The target is the pyrroloquinoline quinone biosynthesis peptide chaperone PqqD from Acidianus, or possibly one domain of it: MSFFNIKNKVKLRKEKNGTVLFDIENEKVYVLNSTAEEIINKIKEGKSLEEIIKELKEEYQDPENKIEDDVRKFIDNLREAGILVDSK

The starting design is an 88-residue minibinder: NELSEEEYEKLSPRMKEQYEIAKNVLEILAGRKPFTLKYVRVEGGKEVNYEVTFKDEAEMEKFLEDELNIYVMSIPHLIKPGEEEESQ

A model of the two together, with the target as the first chain:
């Protein structure tokens, strides 16, 4: 099971249509649409990558079986950016 | 990780500008409309108004990264039960 934490130095602000992430140290701003925000919320709830993918497949239609790849790519992008770190 | 009011006030002027732009980007992405970004930056001590129209989301995302150090972290469209994939 793969678990992640949002780095303590990364700050968030909830907006009407998504979430804005602040990496103050690097003066970078990230814009998360509502779908990406949903995944971030699941991470904050302590869910594993596998649980997140399973829940999204139950919540959304996935006829081409793309949810897993899209979520894994999104998570990898956030890890590469230094926003997420692995836990456990 | 919520950005407090105190933390917001201590953001650099550049990051405050980035945040205002990010809020506009979220509305554009939610609206699924022609991508026209209007924003204000302080240059040389004065406010400068900008308006840029993009062909599509990819062009806007590249501009944001290259010119403004703002990164869109979106997930491709997910379709909830009761919505048809072809309706997009």
């Amino acid at each position: 099971m793969s678990f992640f934490n949002i780095k303590n130095k990364v700050k968030l602000r909830k907006e009407k249509n998504g979430t804005v992430l602040f990496d103050i140290e690097n003066e970078k701003v990230y814009v998360l649409n509502s779908t990406a925000e949903e995944i971030i919320n699941k991470i904050k709830e302590g869910k594993s990558l596998e649980e997140i993918i399973k829940e999204l497949k139950e919540e959304y239609q996935d006829p081409e079986n793309k949810i897993e790849d899209d979520v894994r790519k999104f998570i990898d992008n956030l890890r590469e950016a230094g926003i997420l770190v692995d836990s456990k | 990780n919520e950005l407090s009011e105190e933390e917001y006030e201590k953001l650099s002027p550049r990051m405050k500008e980035q945040y205002e732009i990010a809020k506009n980007v979220l509305e554009i992405l939610a609206g699924r409309k022609p991508f026209t970004l209007k924003y204000v930056r302080v240059e040389g001590g004065k406010e400068v108004n900008y308006e840029v129209t993009f062909k599509d989301e990819a062009e806007m995302e590249k501009f944001l990264e290259d010119e403004l150090n703002i990164y869109v972290m979106s997930i491709p469209h997910l379709i909830k039960p009761g919505e048809e994939e072809e309706s997009q």

The site spans the target's strands and neighbouring helices. The binder's second helix lies across target V20, F22 and V29, its third strand pairs with target V29 and V31, and the following loop reaches target T35, Y60 and F74. All structures and outcomes here come from computational prediction, not measurement.

## Variant 1

Q: Binder loop residue I75 rests against target T35, I39, D70 and F74, while binder I79 touches target Q61. Does I75L/I79L make the binder stickier?

A: Yes, it is predicted to be stickier, and both changes are kept. L75 adds target A36 and V71, while L79 retains only its backbone bond to Q61. Binder P76 and K80 gain backbone hydrogen bonds. Leucine may fit the largely nonpolar pocket better, though neither change is tested alone.

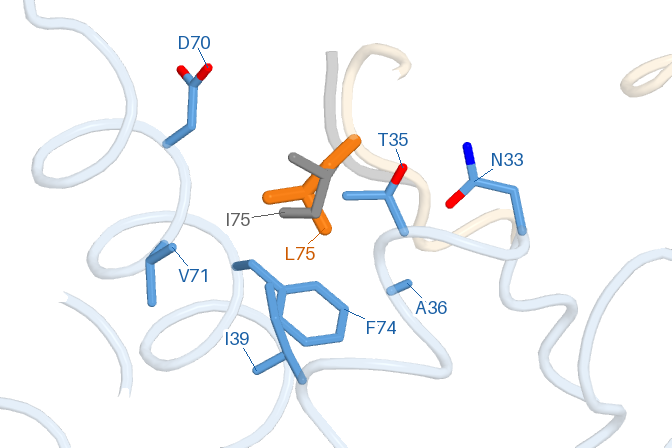
I75L near target A36, V71 and F74, with the old side chain gray, the new one orange and target residues blue. Each close-up shows one of several predicted models, with close polar atoms joined by dashes; only those that persist from model to model count as bonds in the text.

## Variant 2

Q: Binder L75 fills that pocket, and the backbone of P76 bonds to target T35. Is L75E/P76H worse at binding than the best design so far?

A: Yes, predicted binding is worse. E75 loses target I39 and V71, and H76 loses the T35 bond. Placing a negative charge beside target D70 probably contributes.

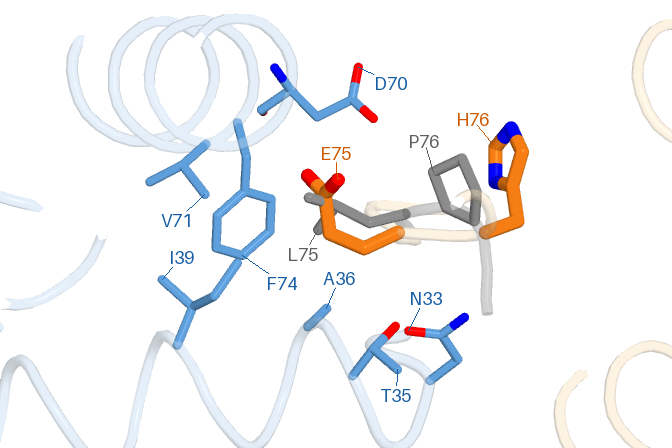
L75E/P76H near target T35, D70 and F74.

## Variant 3

Q: Binder helix residue L26 contacts target E15, N17, G18 and V31, while strand residue I70 grazes target V29 and V31. Predict the effect of L26M/I70L on complex formation.

A: Complex formation is predicted to be about unchanged, so neither change is kept. M26 adds target T19 and V20, and L70 sits more snugly. Losses at target K7, I24 and E27 may offset this.

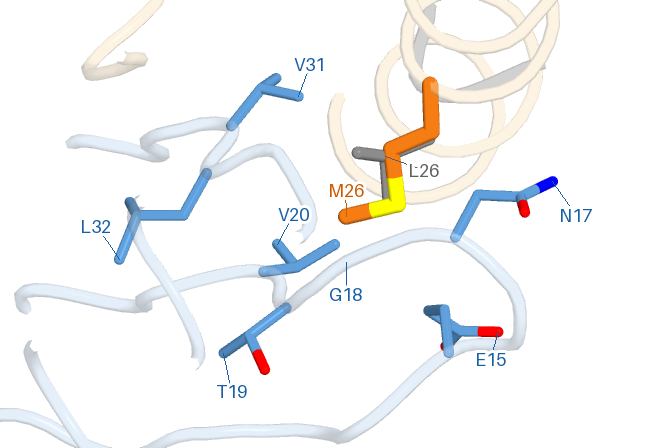
L26M near target T19, V20 and V31.

## Variant 4

Q: In the binder's last loop, P76 and L79 make backbone bonds to target T35 and Q61 respectively, and G82 skims Q61. Does binding go down after P76L/L79Y/G82L?

A: Yes, modelled binding goes down. L82 gains contact with target E59, Y60 and Q61, but positions 76 and 79 lose their bonds. Replacing rigid proline and flexible glycine may reshape the loop unfavourably.

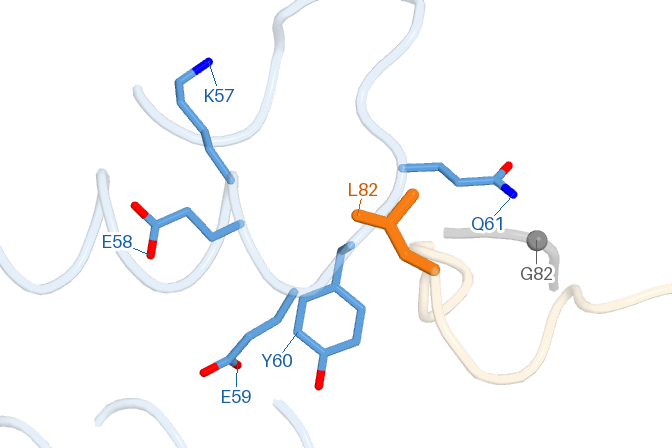
G82L near target E59, Y60 and Q61, with the old binder laid onto the new pose.

## Variant 5

Q: Near the binder's N-terminus, L3 touches target K11 and F22, E7 forms a salt bridge with K11, and Y8 leans on target R13. Does L3V/E7Q/Y8L make the binder stickier?

A: No, it is predicted to be about equally sticky and is set aside. Q7 loses the bridge, while L8 still meets R13. V3 adds packing with target L12 and a backbone bond to R13, perhaps compensating.

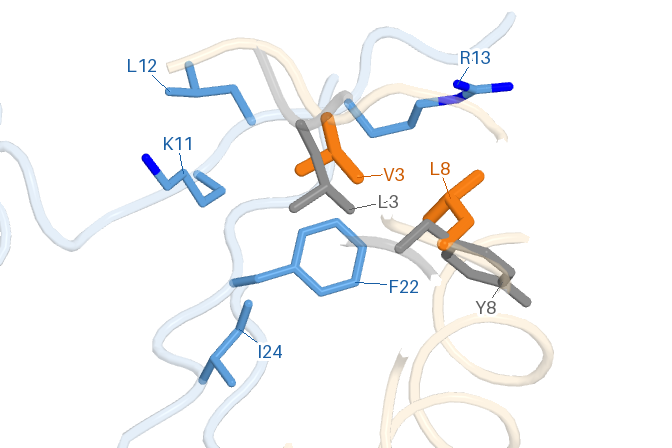
L3V/Y8L near target K11, L12 and R13.

## Variant 6

Q: Binder helix residue M15 nestles against target F22, I24 and E27, and loop residue E83 makes a backbone bond to target Q61. Is M15F/E83M worse at binding than the best design so far?

A: Yes, it is computed to be worse. M83 keeps its bond, but F15 trades target F22 for K28 and V29. Binder L11, S12 and Q18 lose contacts too, suggesting that the rigid ring disturbs its neighbours.

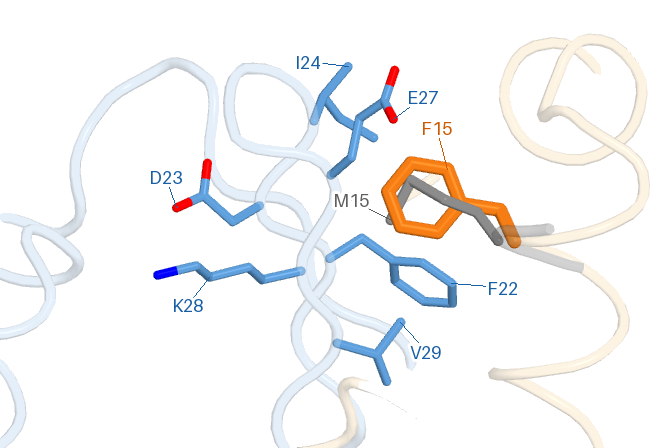
M15F near target F22, I24 and V29.

## Variant 7

Q: Binder L26 lies by target G18 and V31, helix neighbour L29 brushes V31, and strand residue Y71 contacts target K28 and Y30. What does L26M/L29A/Y71F do to complex formation?

A: Complex formation is predicted to be disfavoured. M26 adds target T19, F71 keeps tyrosine's contacts, and A29 has no lasting contact. Binder A30 loses target N17, and binder N69 its bond to target E27. These losses may matter, but no single change can be blamed.

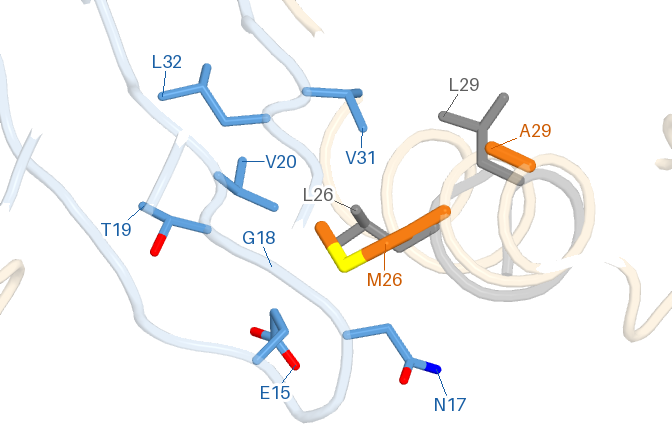
L26M/L29A near target N17, T19 and V31.

## Variant 8

Q: Binder strand residue M73 touches target Y30, L32, F74, N77 and L78. Binder R32, in a loop, and K62, in the third helix, make no stable contact. Does binding drop after R32G/K62R/M73Q?

A: No, predicted binding rises, and all three changes are carried forward. G32 and R62 remain off the interface. Q73 sheds target Y30 and N77 but adds a backbone bond to target N33, which binder S74 now also bonds. The extended pairing may outweigh lost packing, including that of binder L75 on target I39 and V71, though M73Q is not isolated.

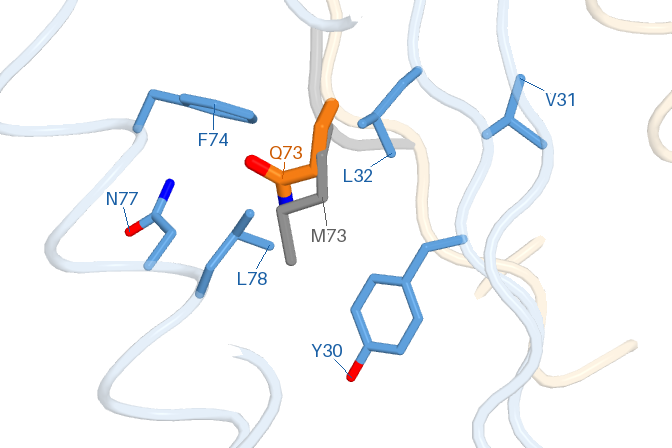
M73Q near target Y30, L32 and F74.

## Variant 9

Q: Binder helix residue E27 grazes target N17, Y71 contacts target K28 and Y30, and loop residue H77 skims target T35. Does E27D/Y71F/H77R make the binder stickier?

A: No, it is modelled as about equally sticky and is not kept. D27 hydrogen-bonds to N17, while F71 and R77 preserve the old contacts. Binder N69 loses its backbone bond to target V29, possibly cancelling the gain.

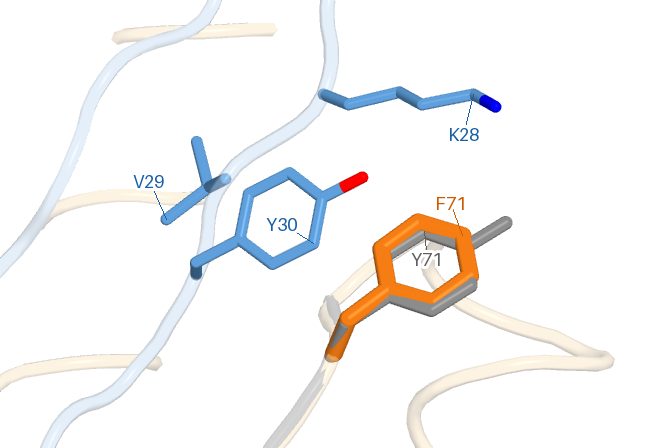
Y71F near target K28, V29 and Y30.

## Variant 10

Q: Binder M15 covers target F22, I24 and E27, while binder E27 lies near target N17 and Y71 against target K28 and Y30. Is M15R/E27D/Y71F worse at binding than the best design so far?

A: Yes, it is expected to be worse. R15 touches only target E27, and binder L11, S12 and Q18 lose contacts. D27 and F71 behave as in variant 9, so the likely cause is arginine leaving the nonpolar patch.

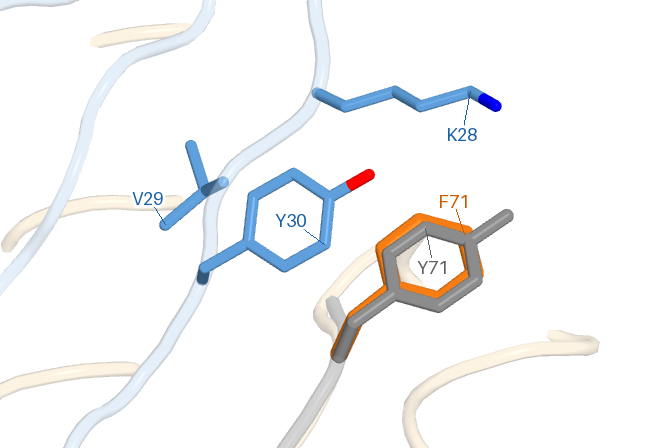
Y71F beside target K28, V29 and Y30.

## Variant 11

Q: Binder N1 bonds to the backbone of target K7, V10 and L12, M15 covers the nonpolar patch, and L26 meets target E15, N17, G18 and V31. Predict how N1Y/M15K/L26T affects complex formation.

A: Complex formation is predicted to be disfavoured. Y1 swaps the K7 and V10 bonds for one to target I6, K15 loses target I24, and T26 reaches only G18. Thinner hydrophobic packing is a plausible reason.

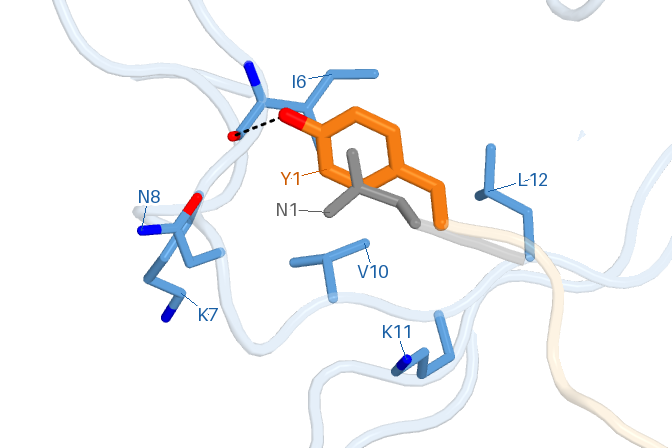
N1Y near target I6, K7, V10 and L12.

## Variant 12

Q: Binder M15 rests on target F22, I24 and E27, while V42, in the binder's first strand, has no regular partner. Does binding fall after M15R/V42I?

A: Yes, computed binding falls. I42 stays off the interface. R15 bonds to the backbone of target D23, N26 and K28 but abandons F22 and I24, suggesting that polar bonds cannot replace this packing.

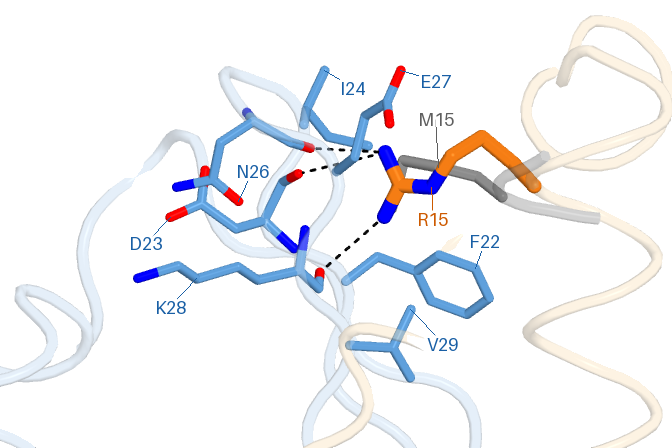
M15R near target F22, D23, I24, N26 and K28.

## Variant 13

Q: Binder helix residue Q18 bonds to target E27 and touches V29, I70 brushes target V29 and V31, and L75 contacts target T35, A36, D70 and F74. Does Q18R/I70F/L75M make the binder stickier?

A: No, it is predicted to be far less sticky. R18 keeps glutamine's contacts, F70 packs more closely, and M75 adds target I39 and V71. Binder S12, M15 and N69 each lose an interaction, but the contacts do not explain so large a drop.

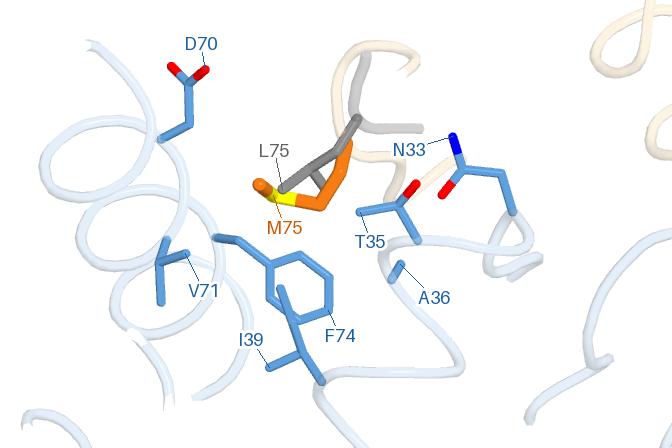
L75M near target I39, V71 and F74.

## Variant 14

Q: Binder Y8 leans on target R13, Q18 bonds to target E27, and L75 sits by target F74. Is Y8W/Q18A/L75F worse at binding than the best design so far?

A: Yes, modelled binding is worse. W8 keeps R13 and F75 adds target I39 and V71, but alanine cannot make glutamine's hydrogen bond. That may contribute, as may a lost salt bridge between binder E5 and target R13.

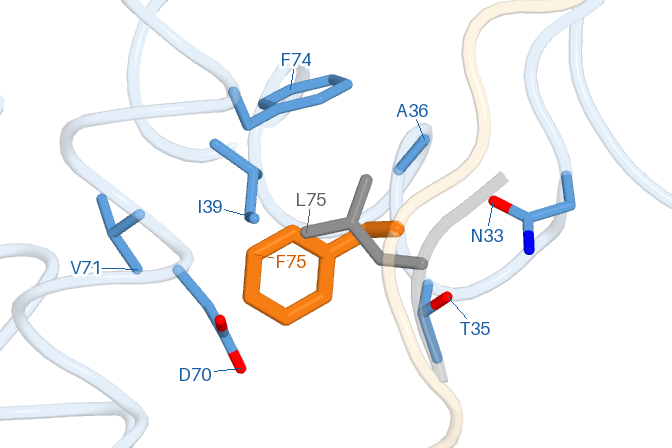
L75F near target T35, I39, V71 and F74.

## Variant 15

Q: Binder loop residues S4 and H77 only graze target R13 and T35 respectively. What does S4T/H77R do to complex formation?

A: It is predicted to have essentially no effect and is not kept. Both new residues remain at the fringe, where their identity probably matters little.

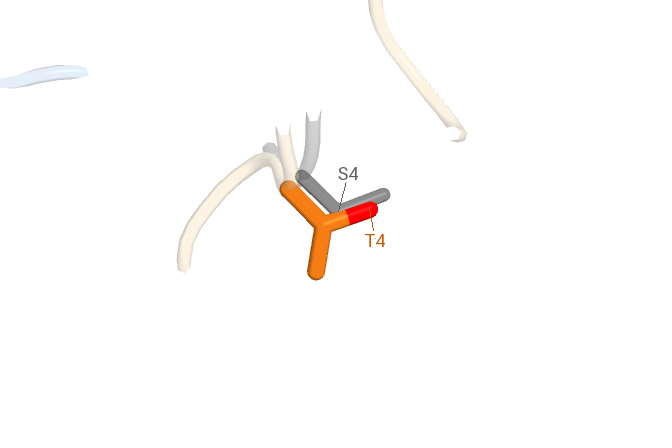
S4T, with no target residue close enough to draw.

## Variant 16

Q: Binder helix residue A30 touches target N17, I70 skims target V29 and V31, and P76 bonds to target T35. Does binding go down after A30Q/I70M/P76S?

A: Yes, it is predicted to go down. Q30 and M70 keep similar contacts, but S76 loses the T35 bond, and binder S12, Q18 and N69 lose bonds too. Every replacement of P76 loses T35 bonding, hinting that proline holds the loop in shape.

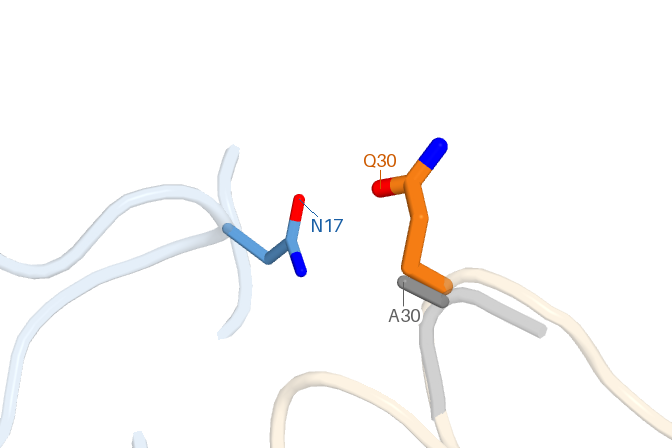
A30Q beside target N17.

## Variant 17

Q: Binder E27 brushes target N17, loop residue L78 tucks against target T35, Y60 and I67, and K80 contacts target Y60 and Q61. Does E27I/L78H/K80M make the binder stickier?

A: No, it is expected to be less sticky. I27 stays peripheral, H78 only grazes Q61, and M80 lies against Y60 and Q61 without its hydrogen bond. Nearby backbone bonds also vanish, perhaps because polar histidine cannot anchor the loop as leucine does.

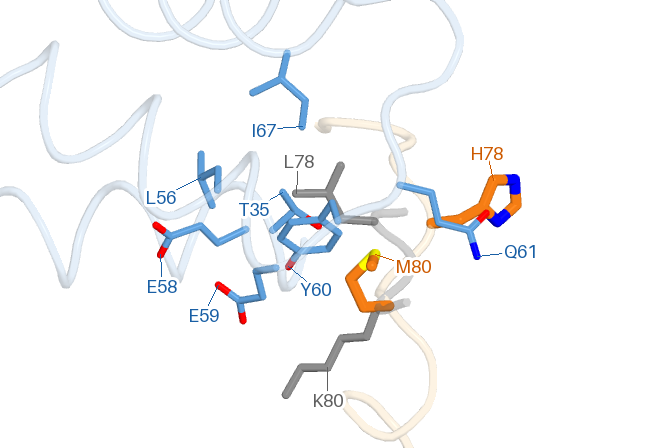
L78H/K80M near target T35, Y60, Q61 and I67.

## What the predictions favour

The best design overall is variant 8, which carries R32G/K62R/M73Q/I75L/I79L and is predicted to bind far better than the start, with a confidently modelled interface: NELSEEEYEKLSPRMKEQYEIAKNVLEILAGGKPFTLKYVRVEGGKEVNYEVTFKDEAEMERFLEDELNIYVQSLPHLLKPGEEEESQ

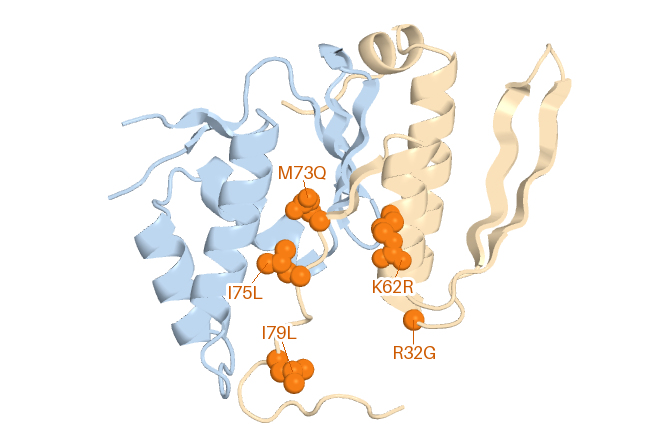
The final complex, with the target pale blue, the binder pale orange and side chains that differ from the start as orange spheres.

Because changes come in groups, preferences at single positions are inferences. On the binder's second helix, the predictions favour flexible, nonpolar M15 over target F22 and I24, hydrogen-bonding Q18 at target E27, and a long nonpolar side chain at position 26. Along the binder's strand, they favour an aromatic ring at 71 and backbone pairing with target V29, V31 and N33, the last seen with Q73. In the binder's loop, they favour L75 and L78 as hydrophobic anchors, with P76 between them.

They disfavour charge or a ring at binder position 15, an acid beside target D70, a polar residue at binder position 78, and replacing P76. Variants with methionine or phenylalanine at binder position 75 reach more of the pocket yet are predicted to bind worse, so extra contacts alone are a poor guide.